Side-chain substitutions in a minibinder against a cytochrome c domain

The target was a cytochrome c domain-containing protein from Sphingomonadaceae.

Target sequence: MIQGIKRVTFSLLAVAAVGLPGAAQATGPQTFANRCSMCHQPSGAGLPGQFPRLNGRVAQIATSPEGRRYLAMVLLYGIYGPITVDDRKITGLMPGMGTMSDQDIADVLNHAVSLKKAAKPAAPFTAAEVAKVRAGGKQTAAQVAAERGRLAGKGLIPS

Starting binder sequence: SVEELSDLMAATAEDVKDMKEMLVAMKKQLPRFKANIDRFKDDGSATEKQLAWYQETYDKMAVFIEKLKGDIELAKKFVALNKQ

The predicted pose of the binder on its target:
Amino acid sequence: MIQGIKRVTFSLLAVAAVGLPGAAQATGPQTFANRCSMCHQPSGAGLPGQFPRLNGRVAQIATSPEGRRYLAMVLLYGIYGPITVDDRKITGLMPGMGTMSDQDIADVLNHAVSLKKAAKPAAPFTAAEVAKVRAGGKQTAAQVAAERGRLAGKGLIPS
Amino acid sequence: SVEELSDLMAATAEDVKDMKEMLVAMKKQLPRFKANIDRFKDDGSATEKQLAWYQETYDKMAVFIEKLKGDIELAKKFVALNKQ
């Protein structure tokens, strides 16, 4: 009577139905899987003491304009230095990914925001917003860590 | 860069200590990252595109470790000069 064949058929038709490449529109999850998940895990849980938890944290940071700029700076320029996440010191380098397009950076940040809903939803990141941060001038990974510290002193970075 | 050199010239003994701790941590990070790349390659769970990106990331980390070694040696010299 009802088999997985009918469901598979519908799924294939839905993927192709609008003539748009689904991969082109769904770059955020694919980019996250390709570039982020090895360290931060697919759920964004991270590894305590080694790789920051992203789920819930990115969504919180994204609620302020300074937090959003900082998140874009992390992807553009990387971050290097001791930072505190979930009351644990993490020391190391996350290299920058500034060769990614501004759209791809926006898409992966939107995916990272979606990993856990914040109480106060943030507006989606856009390529234009990322482009504005890039136009503000290149930063070192150490300068990005210094900016994080400044924002943490303002209560804009979760502990 | 000129800004990075200015920071090293103003380095304190505490700054050198922090940089050395960072170097130790990164020297641990790099082989862990390589082992993950090798595991994904061996078990077929990563595409060729993903492996190429992981290799690029590894190379950036390795370059940064060498830069950090040099920066530490410079900072140590400036700390010594500033103690005069």

All structures and binding effects described here were computed, and would need to be confirmed by experiment.

1. The substitution p.Glu56Asp shortened a glutamate in binder helix 3 that grazed target Thr99. Predicted binding held, and the starting design remained the parent sequence. The aspartate made no steady contact, suggesting that the touch on Thr99 mattered little.

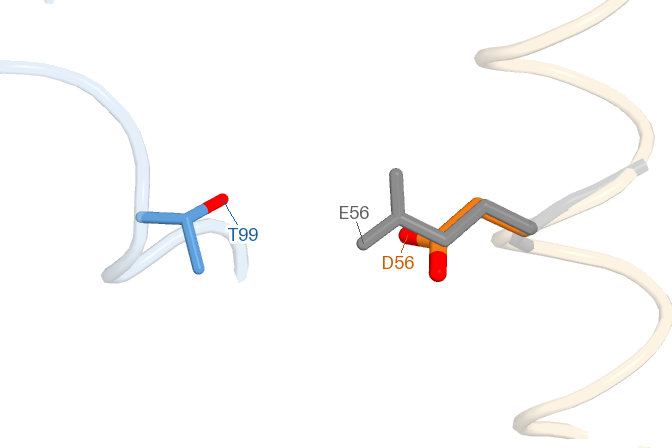
p.Glu56Asp beside target Thr99, with the old side chain gray, the new one orange and the target blue. Only one of the repeated predictions is pictured each time, with dashes for its possible hydrogen bonds; some don't hold up in repeat predictions, and the text doesn't count them.

2. In helix 2, p.Met22Asp replaced a methionine lying against target Tyr80, Gly81, Thr91 and Gly92. The modelled complex formed less readily, and the variant was dropped. It could not be placed reliably on the target, but a short, charged side chain probably suited this uncharged patch poorly.

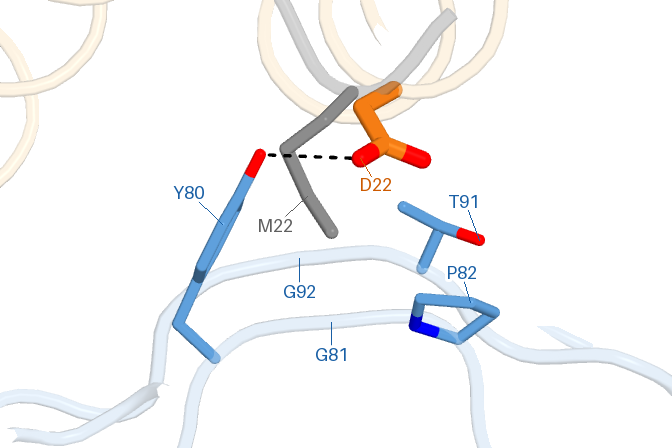
p.Met22Asp with target Tyr80, Gly81, Pro82, Thr91 and Gly92.

3. In the binder's N-terminal loop, p.Glu3Tyr replaced a glutamate that only just reached target Gln143. According to the prediction, the binder became far better at holding the target, and this variant became the parent sequence. The tyrosine hydrogen-bonded to target Tyr80 and rested against both it and Ala142, while binder Val2 also met Tyr80. These gains apparently outweighed a lost hydrogen bond from binder Tyr54 to the target's Asn34 backbone.

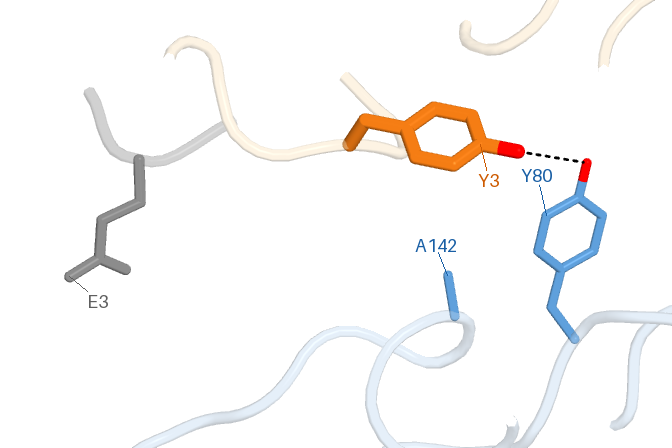
p.Glu3Tyr with target Tyr80 and Ala142, the old binder overlaid on the new pose.

4. The pair p.Gln29Asp + p.Asn36Thr altered helix 2, where Gln29 touched target Gly92 and hydrogen-bonded to the Leu93 backbone, and Asn36 brushed target Phe51. Predicted binding worsened sharply, and neither substitution was kept. No dependable pose emerged, and the two effects could not be separated.

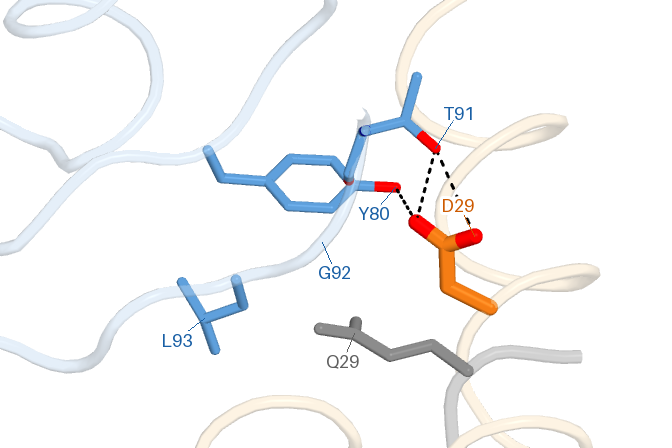
p.Gln29Asp with target Tyr80, Thr91, Gly92 and Leu93.

5. The single substitution p.Gln29Ala trimmed the same glutamate, the partner of target Gly92 and Leu93, to a methyl group. The computed complex formed far less readily, so the parent sequence stood. Alanine had no steady contact, which pointed to the hydrogen bond with the target backbone as an important anchor.

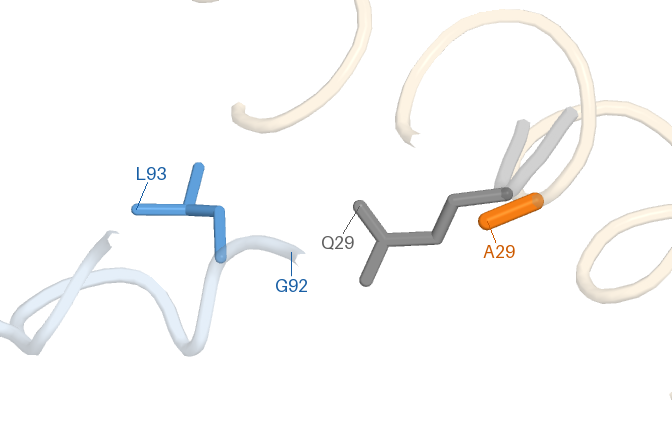
p.Gln29Ala with target Gly92 and Leu93.

6. Next, p.Met22Asp recurred in the parent sequence carrying Tyr3, where the methionine covered target Tyr80, Gly81, Pro82 and Thr91. The binder was predicted to be far worse at holding the target, and methionine stayed. Aspartate kept only the Thr91 contact, and binder Tyr3 lost its hydrogen bond to target Tyr80. The cost of stripping water from a carboxylate may have added to these losses.

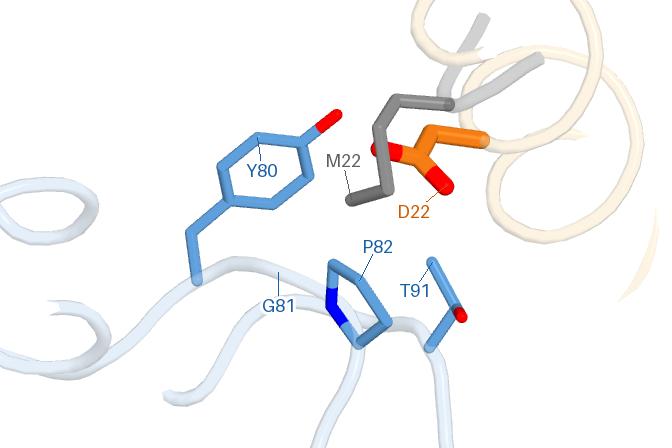
p.Met22Asp with target Tyr80, Gly81, Pro82 and Thr91.

7. In helix 3, p.Trp53Leu replaced a tryptophan that leaned on target Arg35. Predicted binding improved, and the substitution entered the parent sequence. Leucine touched both Asn34 and Arg35 of the target, and perhaps fitted against their helix more easily than the bulky indole had.

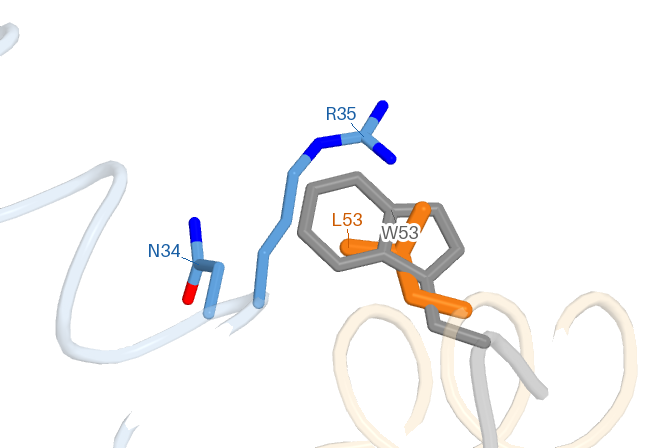
p.Trp53Leu with target Asn34 and Arg35.

8. With p.Gln29His, an imidazole replaced the amide that hydrogen-bonded to the backbone of target Leu93. The modelled complex formed much less readily, and glutamine was retained. Histidine lay against target Phe51 without making that bond. Although it can donate hydrogen bonds, it presumably lacked the required reach or geometry.

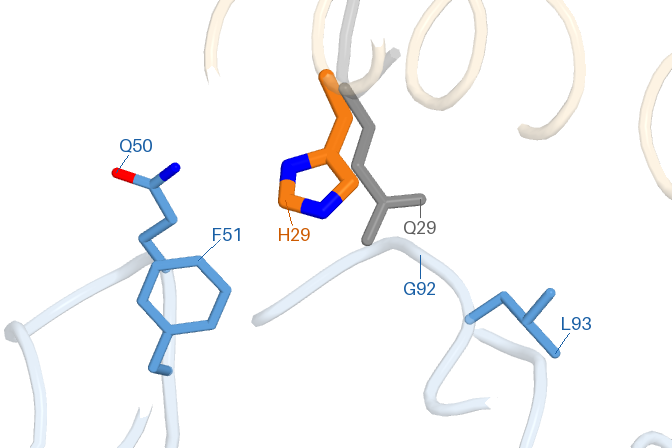
p.Gln29His with target Gln50, Phe51, Gly92 and Leu93.

9. The substitution p.Phe64Val removed a ring in helix 3 that spanned target Tyr80 and Leu93. By the prediction, the binder held the target far less well, and the variant was discarded. Valine reached only Leu93. Binder Tyr3, Met22 and Met26 also lost contact with target Ala142, Pro82 and Gly92, respectively, although Met22 gained Gly92. The ring thus seemed to support the surrounding cluster.

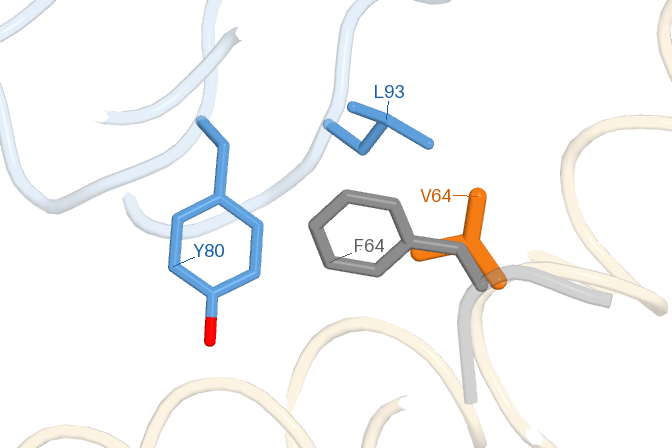
p.Phe64Val with target Tyr80 and Leu93.

10. A turn further along, p.Leu68Ile changed a leucine in marginal contact with target Tyr80. Computed binding worsened, leaving the parent sequence unchanged. Isoleucine met Tyr80 more fully, but binder Gln50 lost a hydrogen bond to the backbone of target Ala33. Helices tend to disfavor beta-branched residues, which may have contributed.

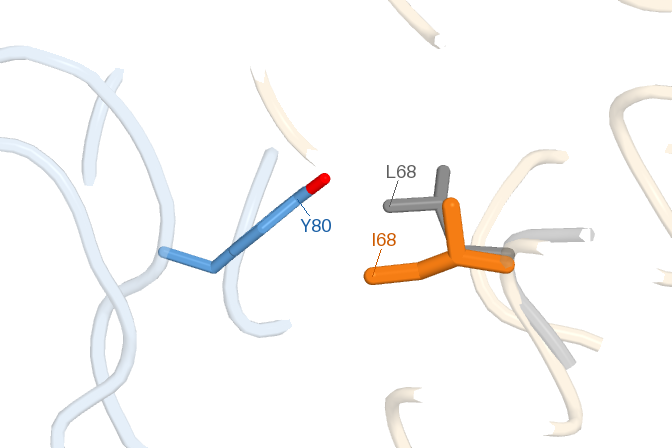
p.Leu68Ile with target Tyr80.

11. Also in helix 3, p.Met61Tyr replaced a methionine resting on target Pro95. The complex was predicted to form less readily, and the substitution was rejected. Tyrosine contacted target Leu93 instead. Binder Gln29 and Gln50 lost their hydrogen bonds to the target backbone, and binder Met26 parted from target Gly92. The rigid ring probably crowded the loop that Gln29 had held.

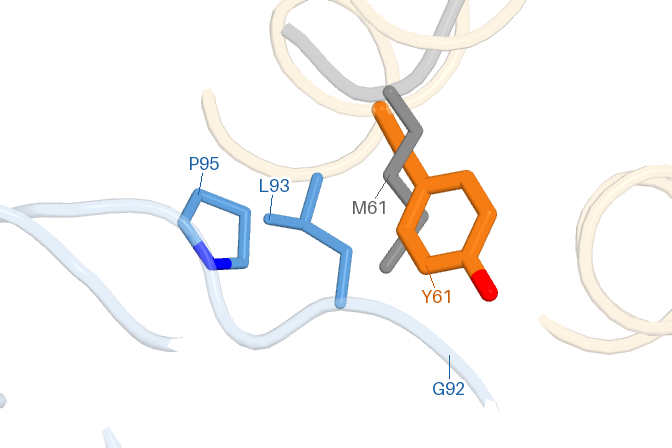
p.Met61Tyr with target Gly92, Leu93 and Pro95.

12. In helix 2, p.Arg32His changed an arginine with no steady target contact. The prediction made this binder worse at holding the target, so arginine stayed. Histidine found no partner either, while binder Met26 lost target Gly92 and binder Gln50 lost its bond to target Ala33. Contacts at the substituted position did not explain the result.

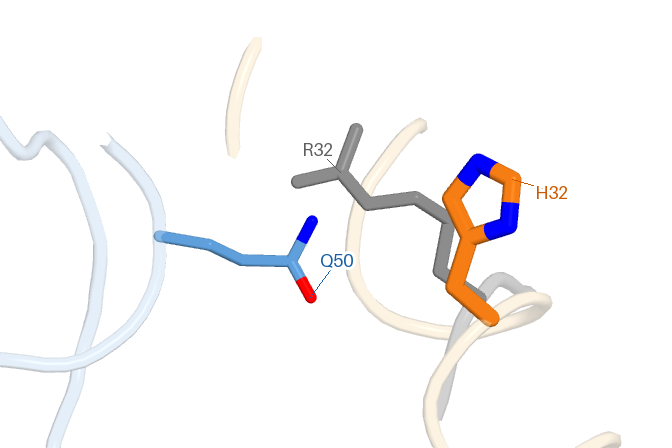
p.Arg32His with target Gln50.

13. The substitution p.Asn36Met replaced a helix 2 asparagine that, in this parent sequence, had no lasting contact with the target. Predicted binding improved, and methionine was carried forward. It reached target Met38, Cys39 and Phe51, although binder Gln50 again lost its bond to target Ala33. A longer, flexible, nonpolar side chain plausibly buried more of this hydrophobic patch.

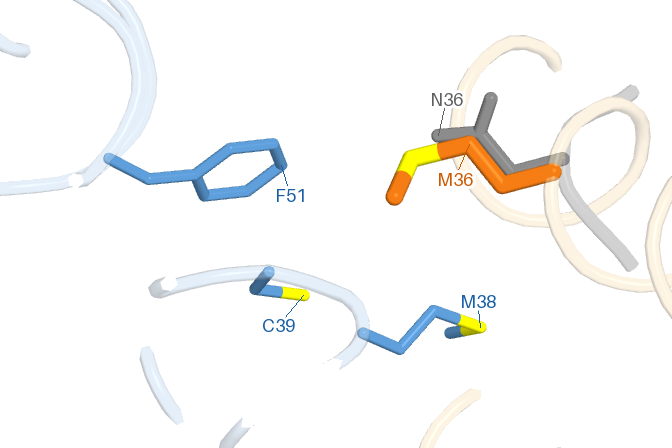
p.Asn36Met with target Met38, Cys39 and Phe51.

14. The pair p.Tyr3Trp + p.Glu4Gln altered the N-terminal loop, where Tyr3 engaged target Tyr80 and Ala142, and Glu4 skimmed target Thr140 and Gln143. The computed complex formed far less readily, and both were dropped. Tryptophan kept the hydrogen bond to Tyr80 but not the packing against Tyr80 and Ala142, glutamine made the same faint contacts, and binder Met22 lost target Pro82. Poorer packing was a likely cause, though neither substitution was tested alone.

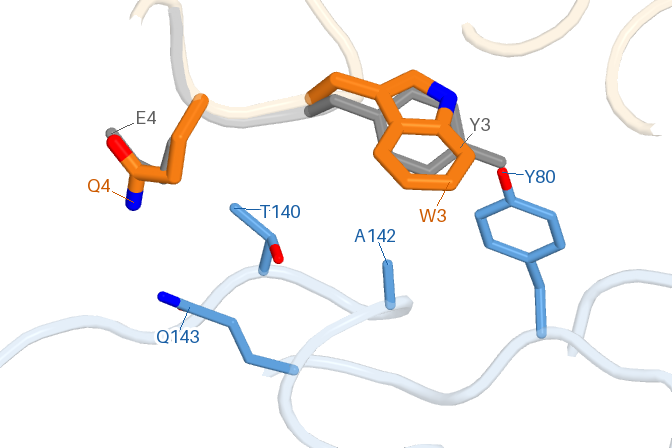
p.Tyr3Trp + p.Glu4Gln with target Tyr80, Thr140, Ala142 and Gln143.

15. In helix 2, p.Met22Asn + p.Phe40Arg replaced the methionine over target Tyr80, Gly81, Pro82 and Thr91 and a phenylalanine against target Met38. According to the prediction, the binder held the target better, and both substitutions joined the parent sequence. Asparagine still touched Tyr80 and Thr91 and added a hydrogen bond to Tyr80. Arginine kept the Met38 contact, which binder Ile37 lost. A neutral amide may have been tolerated where aspartate was not, but the gain could not be assigned to either substitution.

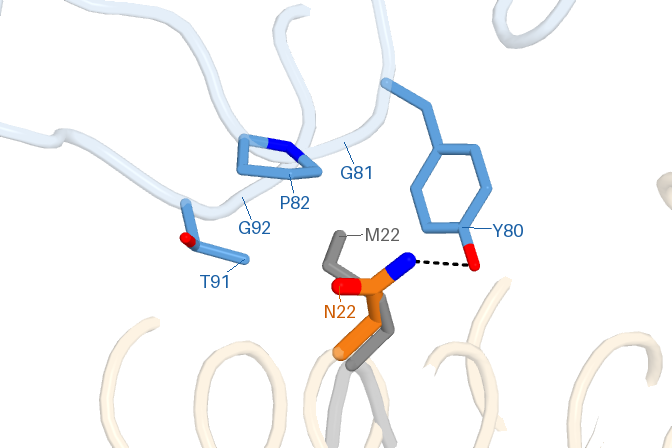
p.Met22Asn with target Tyr80, Gly81, Pro82, Thr91 and Gly92.

16. In helix 3, p.Lys49Arg exchanged a lysine that lightly touched target Asn34. Modelled binding held, and the parent sequence kept its lysine. The arginine lay near the like charge of target Arg35, apparently at little net cost.

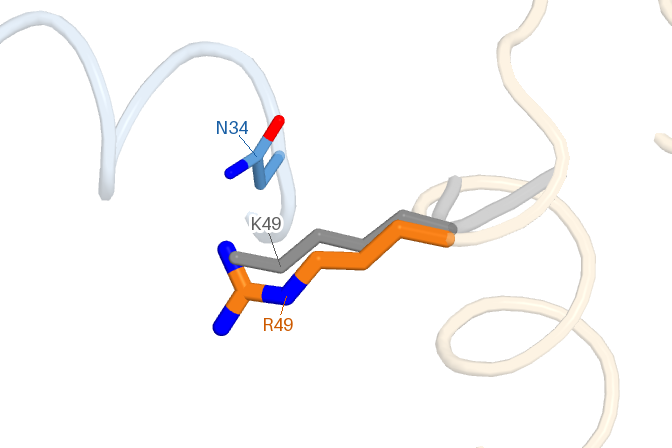
p.Lys49Arg with target Asn34.

17. The substitution p.Leu53Phe replaced the leucine against target Asn34 and Arg35. The predicted complex formed about as readily, and leucine was retained. Phenylalanine touched target Arg35 and Met97, while binder Met26 lost target Gly92. The Asn34 contact therefore seemed dispensable, and being smaller than tryptophan may have mattered more.

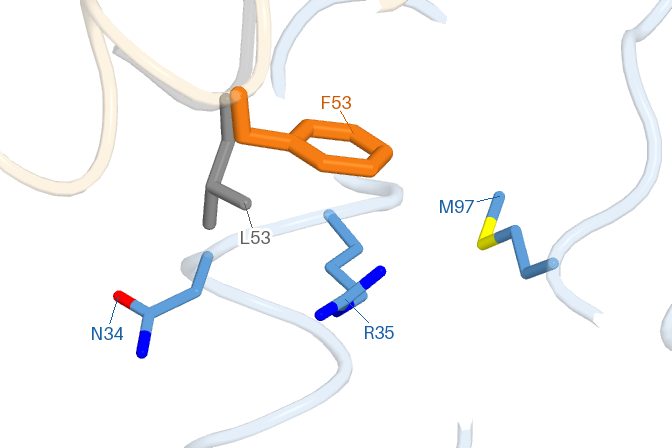
p.Leu53Phe with target Asn34, Arg35 and Met97.

The best design was variant 15, carrying p.Glu3Tyr + p.Met22Asn + p.Asn36Met + p.Phe40Arg + p.Trp53Leu. It was predicted to bind far better than the starting design, and its interface was modelled with confidence.

Final binder sequence: SVYELSDLMAATAEDVKDMKENLVAMKKQLPRFKAMIDRRKDDGSATEKQLALYQETYDKMAVFIEKLKGDIELAKKFVALNKQ

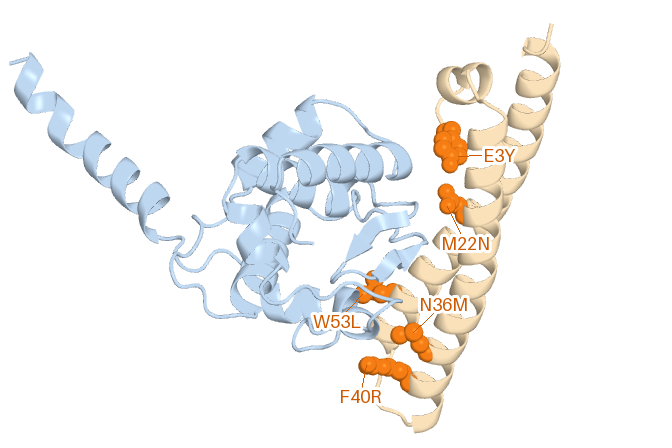
The final complex, with the target pale blue, the binder pale orange and the side chains that differ from the start as orange spheres.

The predictions favored a binder that surrounded target Tyr80, with a tyrosine at position 3 for both packing and hydrogen bonding, a phenylalanine at 64, and an uncharged methionine or asparagine at 22. They favored glutamine at binder position 29 to reach the backbone of target Leu93, methionine at 61 over target Pro95, and methionine at 36 against target Met38, Cys39 and Phe51. Beside target Arg35, leucine or phenylalanine served at position 53. They disfavored aspartate at 22, every replacement tried at 29, a small side chain at 64, tyrosine at 61, and tryptophan at 3 combined with glutamine at 4. For less evident reasons, they also disfavored histidine at 32 and isoleucine at 68.